A serine on the turn between a strand and a helix is the landmark of this site, on an alpha/beta hydrolase family protein from Oscillospiraceae.

Target sequence, possibly a single domain: MDNIGIAGHSQGGVGVINAITTQKNKDIFKAAVAISPTNKELAAALQWDYDASKLDAPIMLISGEGGGDDWVVTGAQLSDIYNDIPGNKIMLRRKSTAHGETLYAANGYVTAWFMWQLQGDMYAASAFTGDEPEIMRNSLYQDQLIDLN

Starting 74-residue minibinder: LSNTIWLIMKNGLPFLELDFDDKKNLKKETDLETEMKSFSISPTNPFSVLKKITRTFDKKGKLIKEEIEYDSSR

The two are predicted to dock like this:
């Protein structure tokens, strides 16, 4: 049986959180990435109500800085979502990156995340683990947070 | 303005893209044939998209267009 993951962008980002916290979809996806997920107020207005405290799958949260992505989700709003998640989680924000660009801007880390979480690839895991993970040293990003066990 | 996009992942790579409208109706479905490039922990494009089959649907869910595209620009 293949392990599969899900990534979503914008409304799809918060939709991923919604999808993996409902009972029907809870066990289908083994890991997730939410890219520029709509903030809670905007998500509720668009009928994407979600509860990040119910996540029990590993998740990476990504947003952009300085390219209009703040209309969708600010750094503070992304951090609020991150702080609500009880399980394994990572957050990062790509500098000078517009909302449409965030979909593919972090593809290296998205691929590494899924290689690790879905296949157990330990080289991919090194991007996120250890005393000084590579992701924490990458100056293209800011506001990196890691909570992995 | 923003599309609702899901990517379904297997072996670290996307194989299916789903695009929804703001009423959660499927607008586009794209089958992706992807191939891992040399994987190093790089923040850039770790894979190539060898082939896409994109299906576009109207608001009633009826298929109205199918496109096949060969592209390695990702």
């Amino acid at each position: 049986m293949d392990n599969i993951g899900i990534a979503g962008h914008s409304q799809g980002g918060v939709g991923v959180i919604n999808a993996i916290t409902t009972q029907k979809n809870k066990d289908i996806f083994k890991a997730a990435v939410a890219i520029s997920p709509t903030n809670k107020e905007l998500a509720a207005a668009l009928q994407w109500d979600y509860d990040a405290s119910k996540l029990d799958a590993p998740i990476m949260l990504i947003s952009g800085e300085g390219g209009g992505d703040d209309w969708v989700v600010t750094g503070a709003q992304l951090s609020d979502i991150y702080n609500d998640i009880p399980g394994n989680k990572i957050m990062l924000r790509r500098k000078s990156t517009a909302h449409g660009e965030t979909l593919y801007a972090a593809n290296g880390y998205v691929t590494a995340w899924f290689m690790w979480q879905l296949q157990g690839d330990m080289y991919a895991a090194s991007a996120f683990t250890g005393d000084e993970p590579e992701i924490m040293r990458n100056s293209l990003y800011q506001d990196q947070l890691i909570d992995l066990n | 303005l923003s599309n609702t996009i899901w990517l379904i992942m297997k072996n670290g790579l996307p194989f299916l893209e789903l695009d929804f409208d703001d009423k959660k109706n499927l607008k586009k479905e794209t089958d992706l044939e992807t191939e891992m490039k040399s994987f190093s922990i790089s923040p850039t494009n770790p894979f190539s998209v060898l082939k896409k089959i994109t299906r576009t649907f109207d608001k009633k869910g009826k298929l109205i267009k199918e496109e096949i595209e060969y592209d390695s620009s990702r």

Every structure and every shift in binding described here comes from computation, not experiment. Each round mutates the parent sequence, the best binder so far.

## Round 1

N3Y, T4S, K10Q and K24I arrive together. Binder N3 grazes target H9 and S10, T4 rests on target Q11 and G12, K10 forms a salt bridge with target D2, and K24 contacts target Q47 and W48. The variant underperforms badly in silico, with no reliable pose. Losing the lysine contacts may contribute.

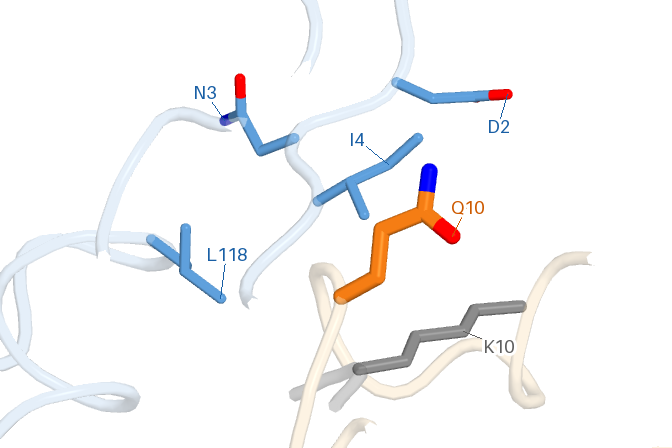
K10Q, with the old side chain gray, the new one orange, and target D2, N3, I4 and L118 blue. Each close-up shows one of several predicted models, with close polar atoms joined by dashes; the text counts only contacts that most of the models share.

## Round 2

G12H, F39L, P46Q and F47Q all lie near target T111. Binder F39 also covers target A112, Y123 and A124, P46 meets target N107 and G108, and G12 and F47 make only glancing contact. In silico, this set falls far below the parent sequence. It cannot be placed confidently, perhaps because too much nonpolar surface is gone.

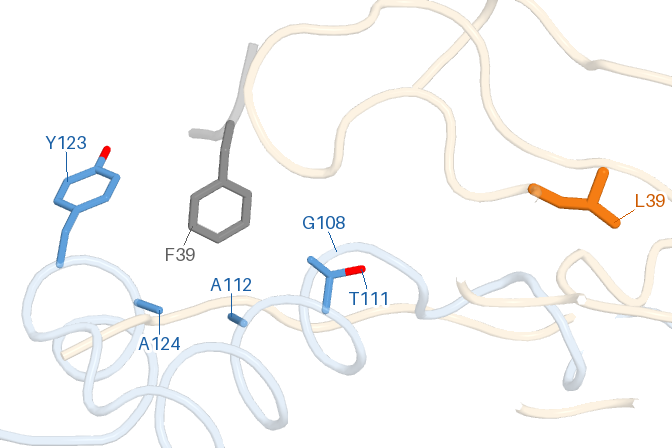
F39L laid onto the parent pose, beside target T111, A112 and Y123.

## Round 3

L7V, I8S, N11Q and S40V come next. Binder L7 pairs with the backbone of target A7, I8 leans on target I6, N11 meets target Q119, and S40 has no lasting partner. The variant underperforms in silico and lacks a dependable pose. Serine plausibly weakens hydrophobic packing along the strand.

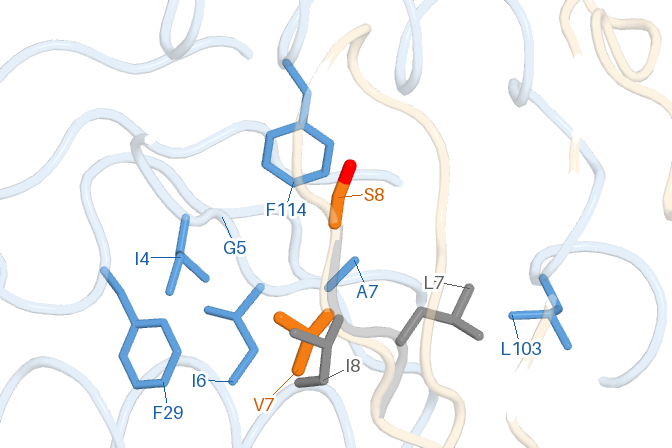
I8S and L7V near target G5, I6 and A7.

## Round 4

K10Y replaces the lysine paired with target D2, and F39E the ring lying on target T111, A112, Y123 and A124. The pair underperforms in silico. Y10 only brushes target M1 and N3, while E39 holds no stable contact. A carboxylate probably suits that largely nonpolar patch poorly, though the lost salt bridge could also matter.

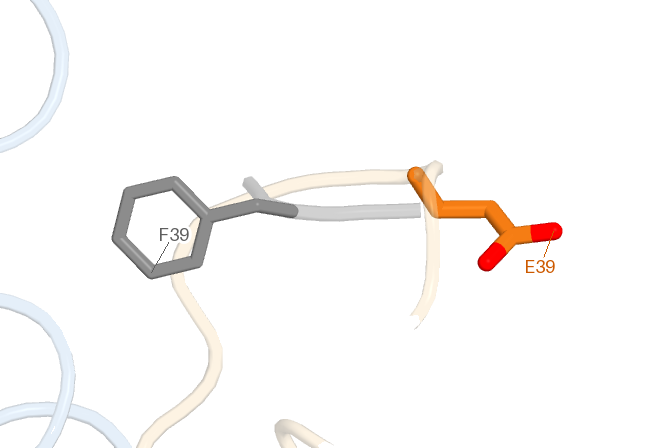
F39E, with the parent binder laid onto the new pose.

## Round 5

The mutations are W6Q, D22T, K24F and I41M. Binder W6 lies against target I6, G12, G15, V16 and A19, K24 against target Q47 and W48, and I41 against target Y109, Y123, A127 and E134; D22 has no steady partner. The result underperforms in silico. Q6 retains only target G12, F24 loses the hydrogen bond to target Q47, and M41 leaves target Y109. The missing indole is a likely cost.

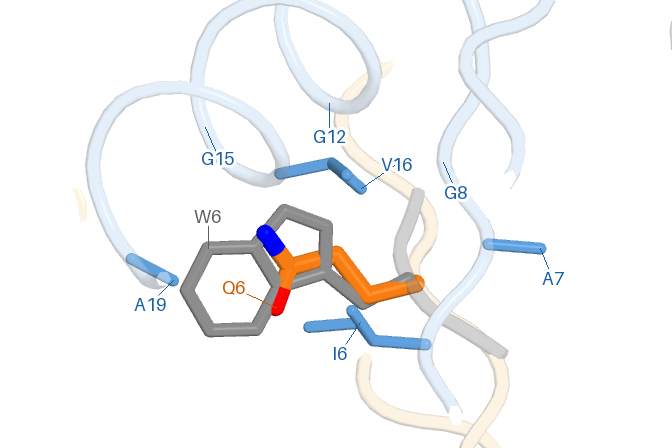
W6Q among target I6, G12, G15, V16 and A19.

## Round 6

I5N alters a residue backbone-paired with target H9, and N11Q one touching target Q119. This variant underperforms the parent sequence in silico. Binder Q11 keeps its contact, but N5 loses the pairing, possibly because asparagine favors strands less than isoleucine does.

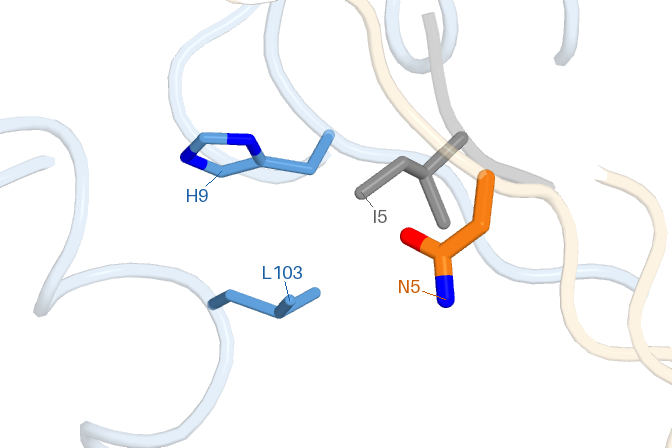
I5N beside target H9 and L103.

## Round 7

N11D changes the neighbor of target Q119, and I41V shortens the side chain on target Y109, Y123, A127 and E134. Performance in silico is about level, and the parent sequence stays. D11 adds a hydrogen bond to target Q119, while V41 keeps only target Y109 and E134. The effects may cancel, or both may be small.

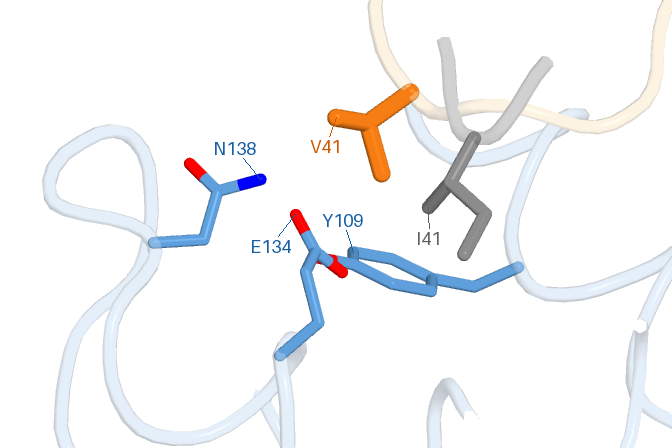
I41V near target Y109, E134 and N138, with the parent binder laid onto the new pose.

## Round 8

K24T and R74Q remove positive charges. Binder K24 hydrogen-bonds to the backbone of target Q47 and lies on target W48, whereas R74 has no persistent contact. The variant underperforms by a wide margin in silico, and no trustworthy pose emerges. Threonine is probably too short to replace the lysine, although R74Q cannot be excluded.

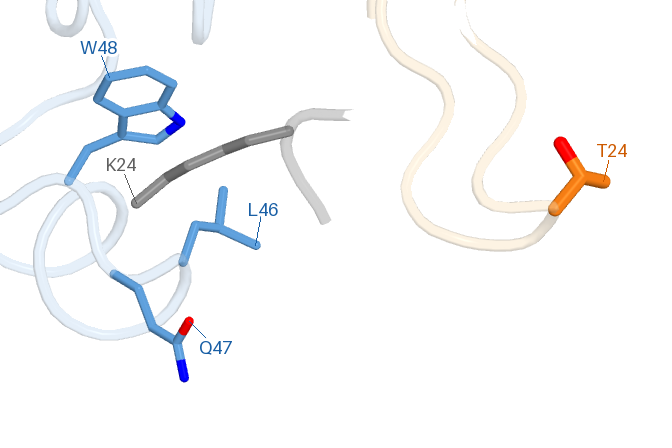
K24T laid onto the parent pose, beside target L46, Q47 and W48.

## Round 9

I8V and M9D sit at the end of the binder's first strand. I8 touches target I6, while M9 pairs with the backbone of target G5 and rests on target F114. Together the mutations greatly outperform the parent sequence in silico, and both are carried forward.

V8 takes over the former contacts of M9, leaving D9 at the margin. Binder I5 loses its pairing with target H9, and L1 gains target Q11 and L42. The strand appears to slip by one residue, perhaps because aspartate avoids the nonpolar surface that valine can occupy.

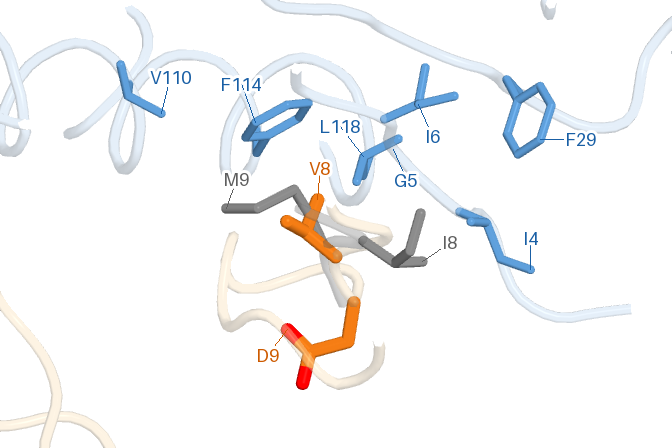
I8V and M9D near target G5, I6, F114 and L118.

## Round 10

N3L, I5V, L7M and K10P run along the same segment. Binder N3 now hydrogen-bonds to the backbone of target G12, I5 touches target I6, G12 and G15, L7 meets target I6 and F29, and K10 meets target Q119. The combination underperforms in silico. L3 lacks the hydrogen bond, V5 loses target G15 and M7 loses target I6, which may outweigh the extra packing by P10.

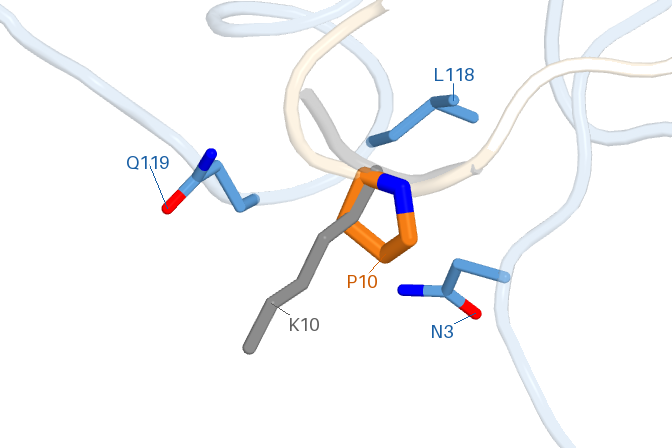
K10P beside target N3, L118 and Q119.

## Round 11

G12M enlarges a binder residue that skims target F114, and F39L replaces the ring on target T111, A112 and Y123. In silico the pair underperforms severely, leaving the pose uncertain. As in round 2, either the glycine's flexibility or the ring's breadth may be missed.

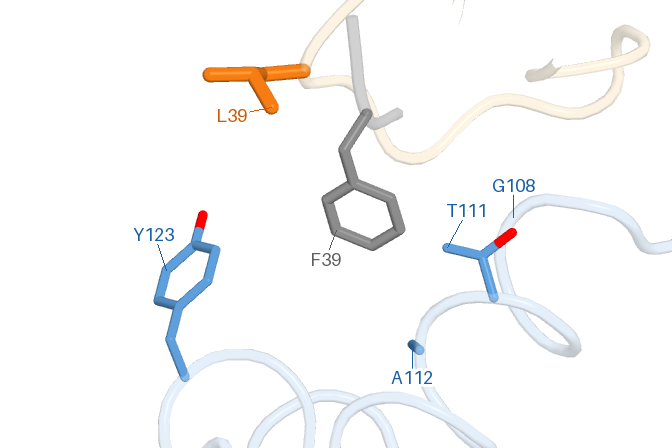
F39L beside target G108, T111, A112 and Y123.

## Round 12

This round combines D9A, D19E, S38N and I41F. Binder D9 grazes target N3 and L118, D19 and S38 lack steady contacts, and I41 now reaches only target E134. The variant outperforms in silico and becomes the parent sequence. F41 spreads across target Y109, A112, Y123, A124, A127 and E134, while the other new residues add no contacts. An aromatic ring fitting this tyrosine- and alanine-lined surface is the likeliest explanation, though I41F is not tested alone.

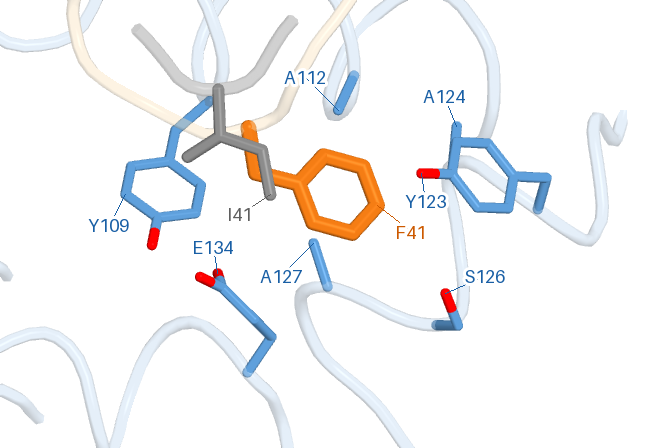
I41F among target Y109, A112, Y123, A127 and E134.

## Round 13

L13F and F47L alter residues that each just reach target T111. The variant underperforms heavily in silico. F13 settles on that threonine, L47 withdraws, binder S42 loses its backbone bond to target G108, and P46 leaves target N107 and T111. The mutations may displace the binder loop bearing S42 and P46.

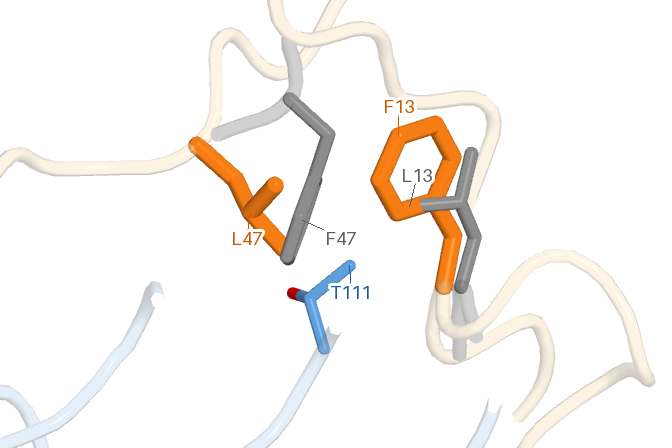
L13F and F47L around target T111.

## Round 14

T4N and W6F change residues backbone-paired with target H9 and A7, respectively; W6 also touches target G8, H9 and L103. The pair sharply underperforms in silico. Binder I5 and L7 resume their original pairings, and F6 faces target I6, G12, G15 and V16. The strand seems to slide back, which may undo the gain of round 9.

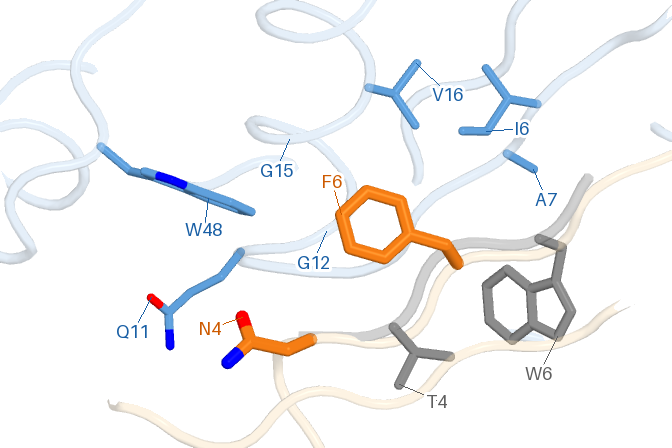
W6F and T4N near target I6, Q11, G12 and V16.

## Round 15

L1S, S2G, V8I and N45G are made together. Binder L1 nestles among target Q11, L42, W71 and H99, S2 hydrogen-bonds to target H9 and Q11, V8 pairs with target G5, and N45 skims target N107. The set underperforms greatly in silico, without a credible pose. Stripping the N-terminal side chains may loosen that end of the strand.

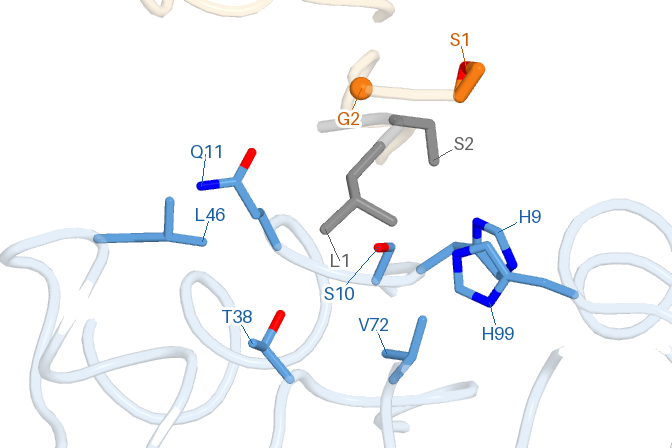
L1S and S2G near target H9, S10, Q11 and H99.

## Round 16

L1F enlarges the residue among target Q11, L42, W71 and H99, while F47L trims the one near target T111. The variant underperforms in silico. F1 trades target W71 and H99 for L46 and V72, and binder P46 again loses target N107. The ring may fit less well, but F47L, shared with round 13, could be responsible.

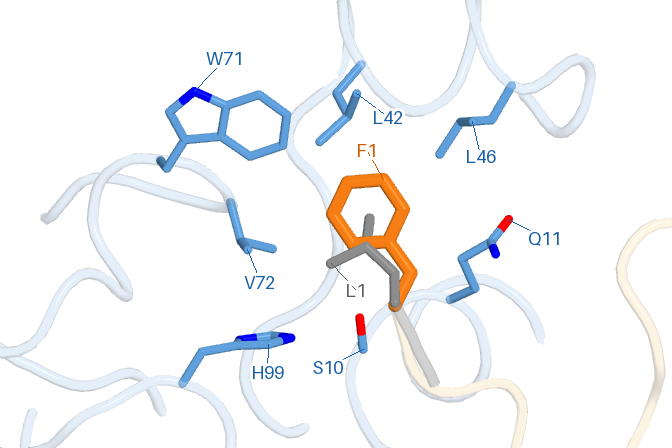
L1F among target Q11, L42, L46, W71 and V72.

## Round 17

S40D changes a residue grazing target G108, and P43L one resting on target R94 and L140. The variant roughly matches the parent sequence in silico and is not kept. L43 gives up the proline's contacts and replaces binder S42 in bonding to the backbone of target G108, suggesting that this loop can rearrange at little cost.

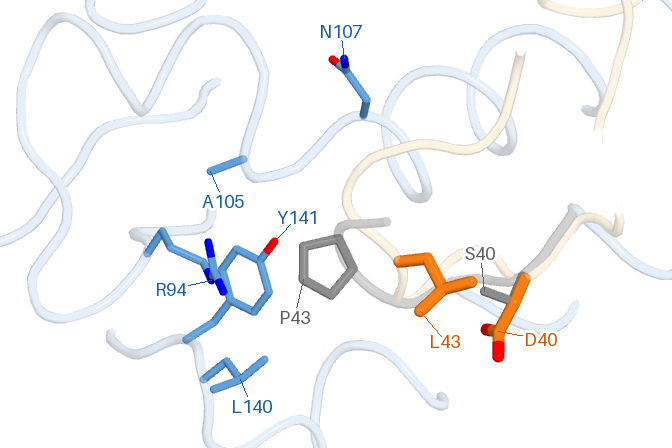
P43L and S40D, with target R94, A105, N107, L140 and Y141.

## The best design and what the target favors

The best design comes from round 12 and far outperforms the start in silico, with a confidently predicted interface. Its net mutations are I8V, M9A, D19E, S38N and I41F.

Final sequence: LSNTIWLVAKNGLPFLELEFDDKKNLKKETDLETEMKNFSFSPTNPFSVLKKITRTFDKKGKLIKEEIEYDSSR

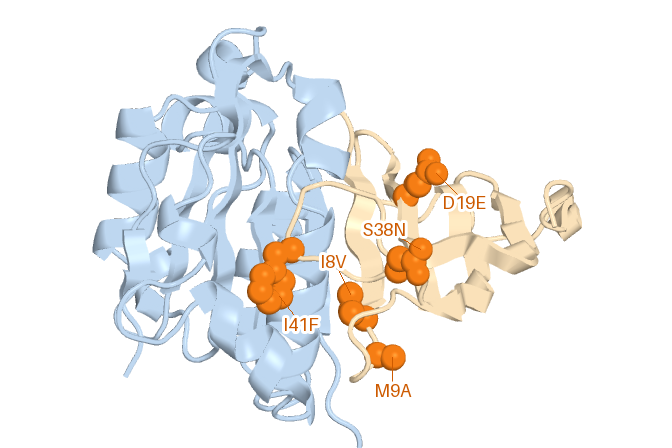
The final complex, with the target pale blue, the binder pale orange, and side chains that differ from the start as orange spheres.

The predictions favor a binder strand whose T4, W6 and V8 pair with target H9, A7 and G5. Between them, hydrophobic I5 and L7 cover target I6, while binder N3 supplies a polar side chain for the backbone of target G12. Leucine at binder position 1 fits beside target L42 and W71, and alanine or aspartate at position 9 is compatible with this register.

On the second patch, the predictions favor aromatic F39 and F41 against target A112 and Y123, with binder P46 on target N107 and T111. Elsewhere, the long binder K24 reaches target W48. Binder positions 40 and 43 appear more tolerant.

The predictions disfavor variants that put polar residues at the strand's hydrophobic positions, shrink binder W6, F39 or F47, or replace binder G12 or K24. Each of these cautions rests on combined mutations, so the individual contributions remain inferred.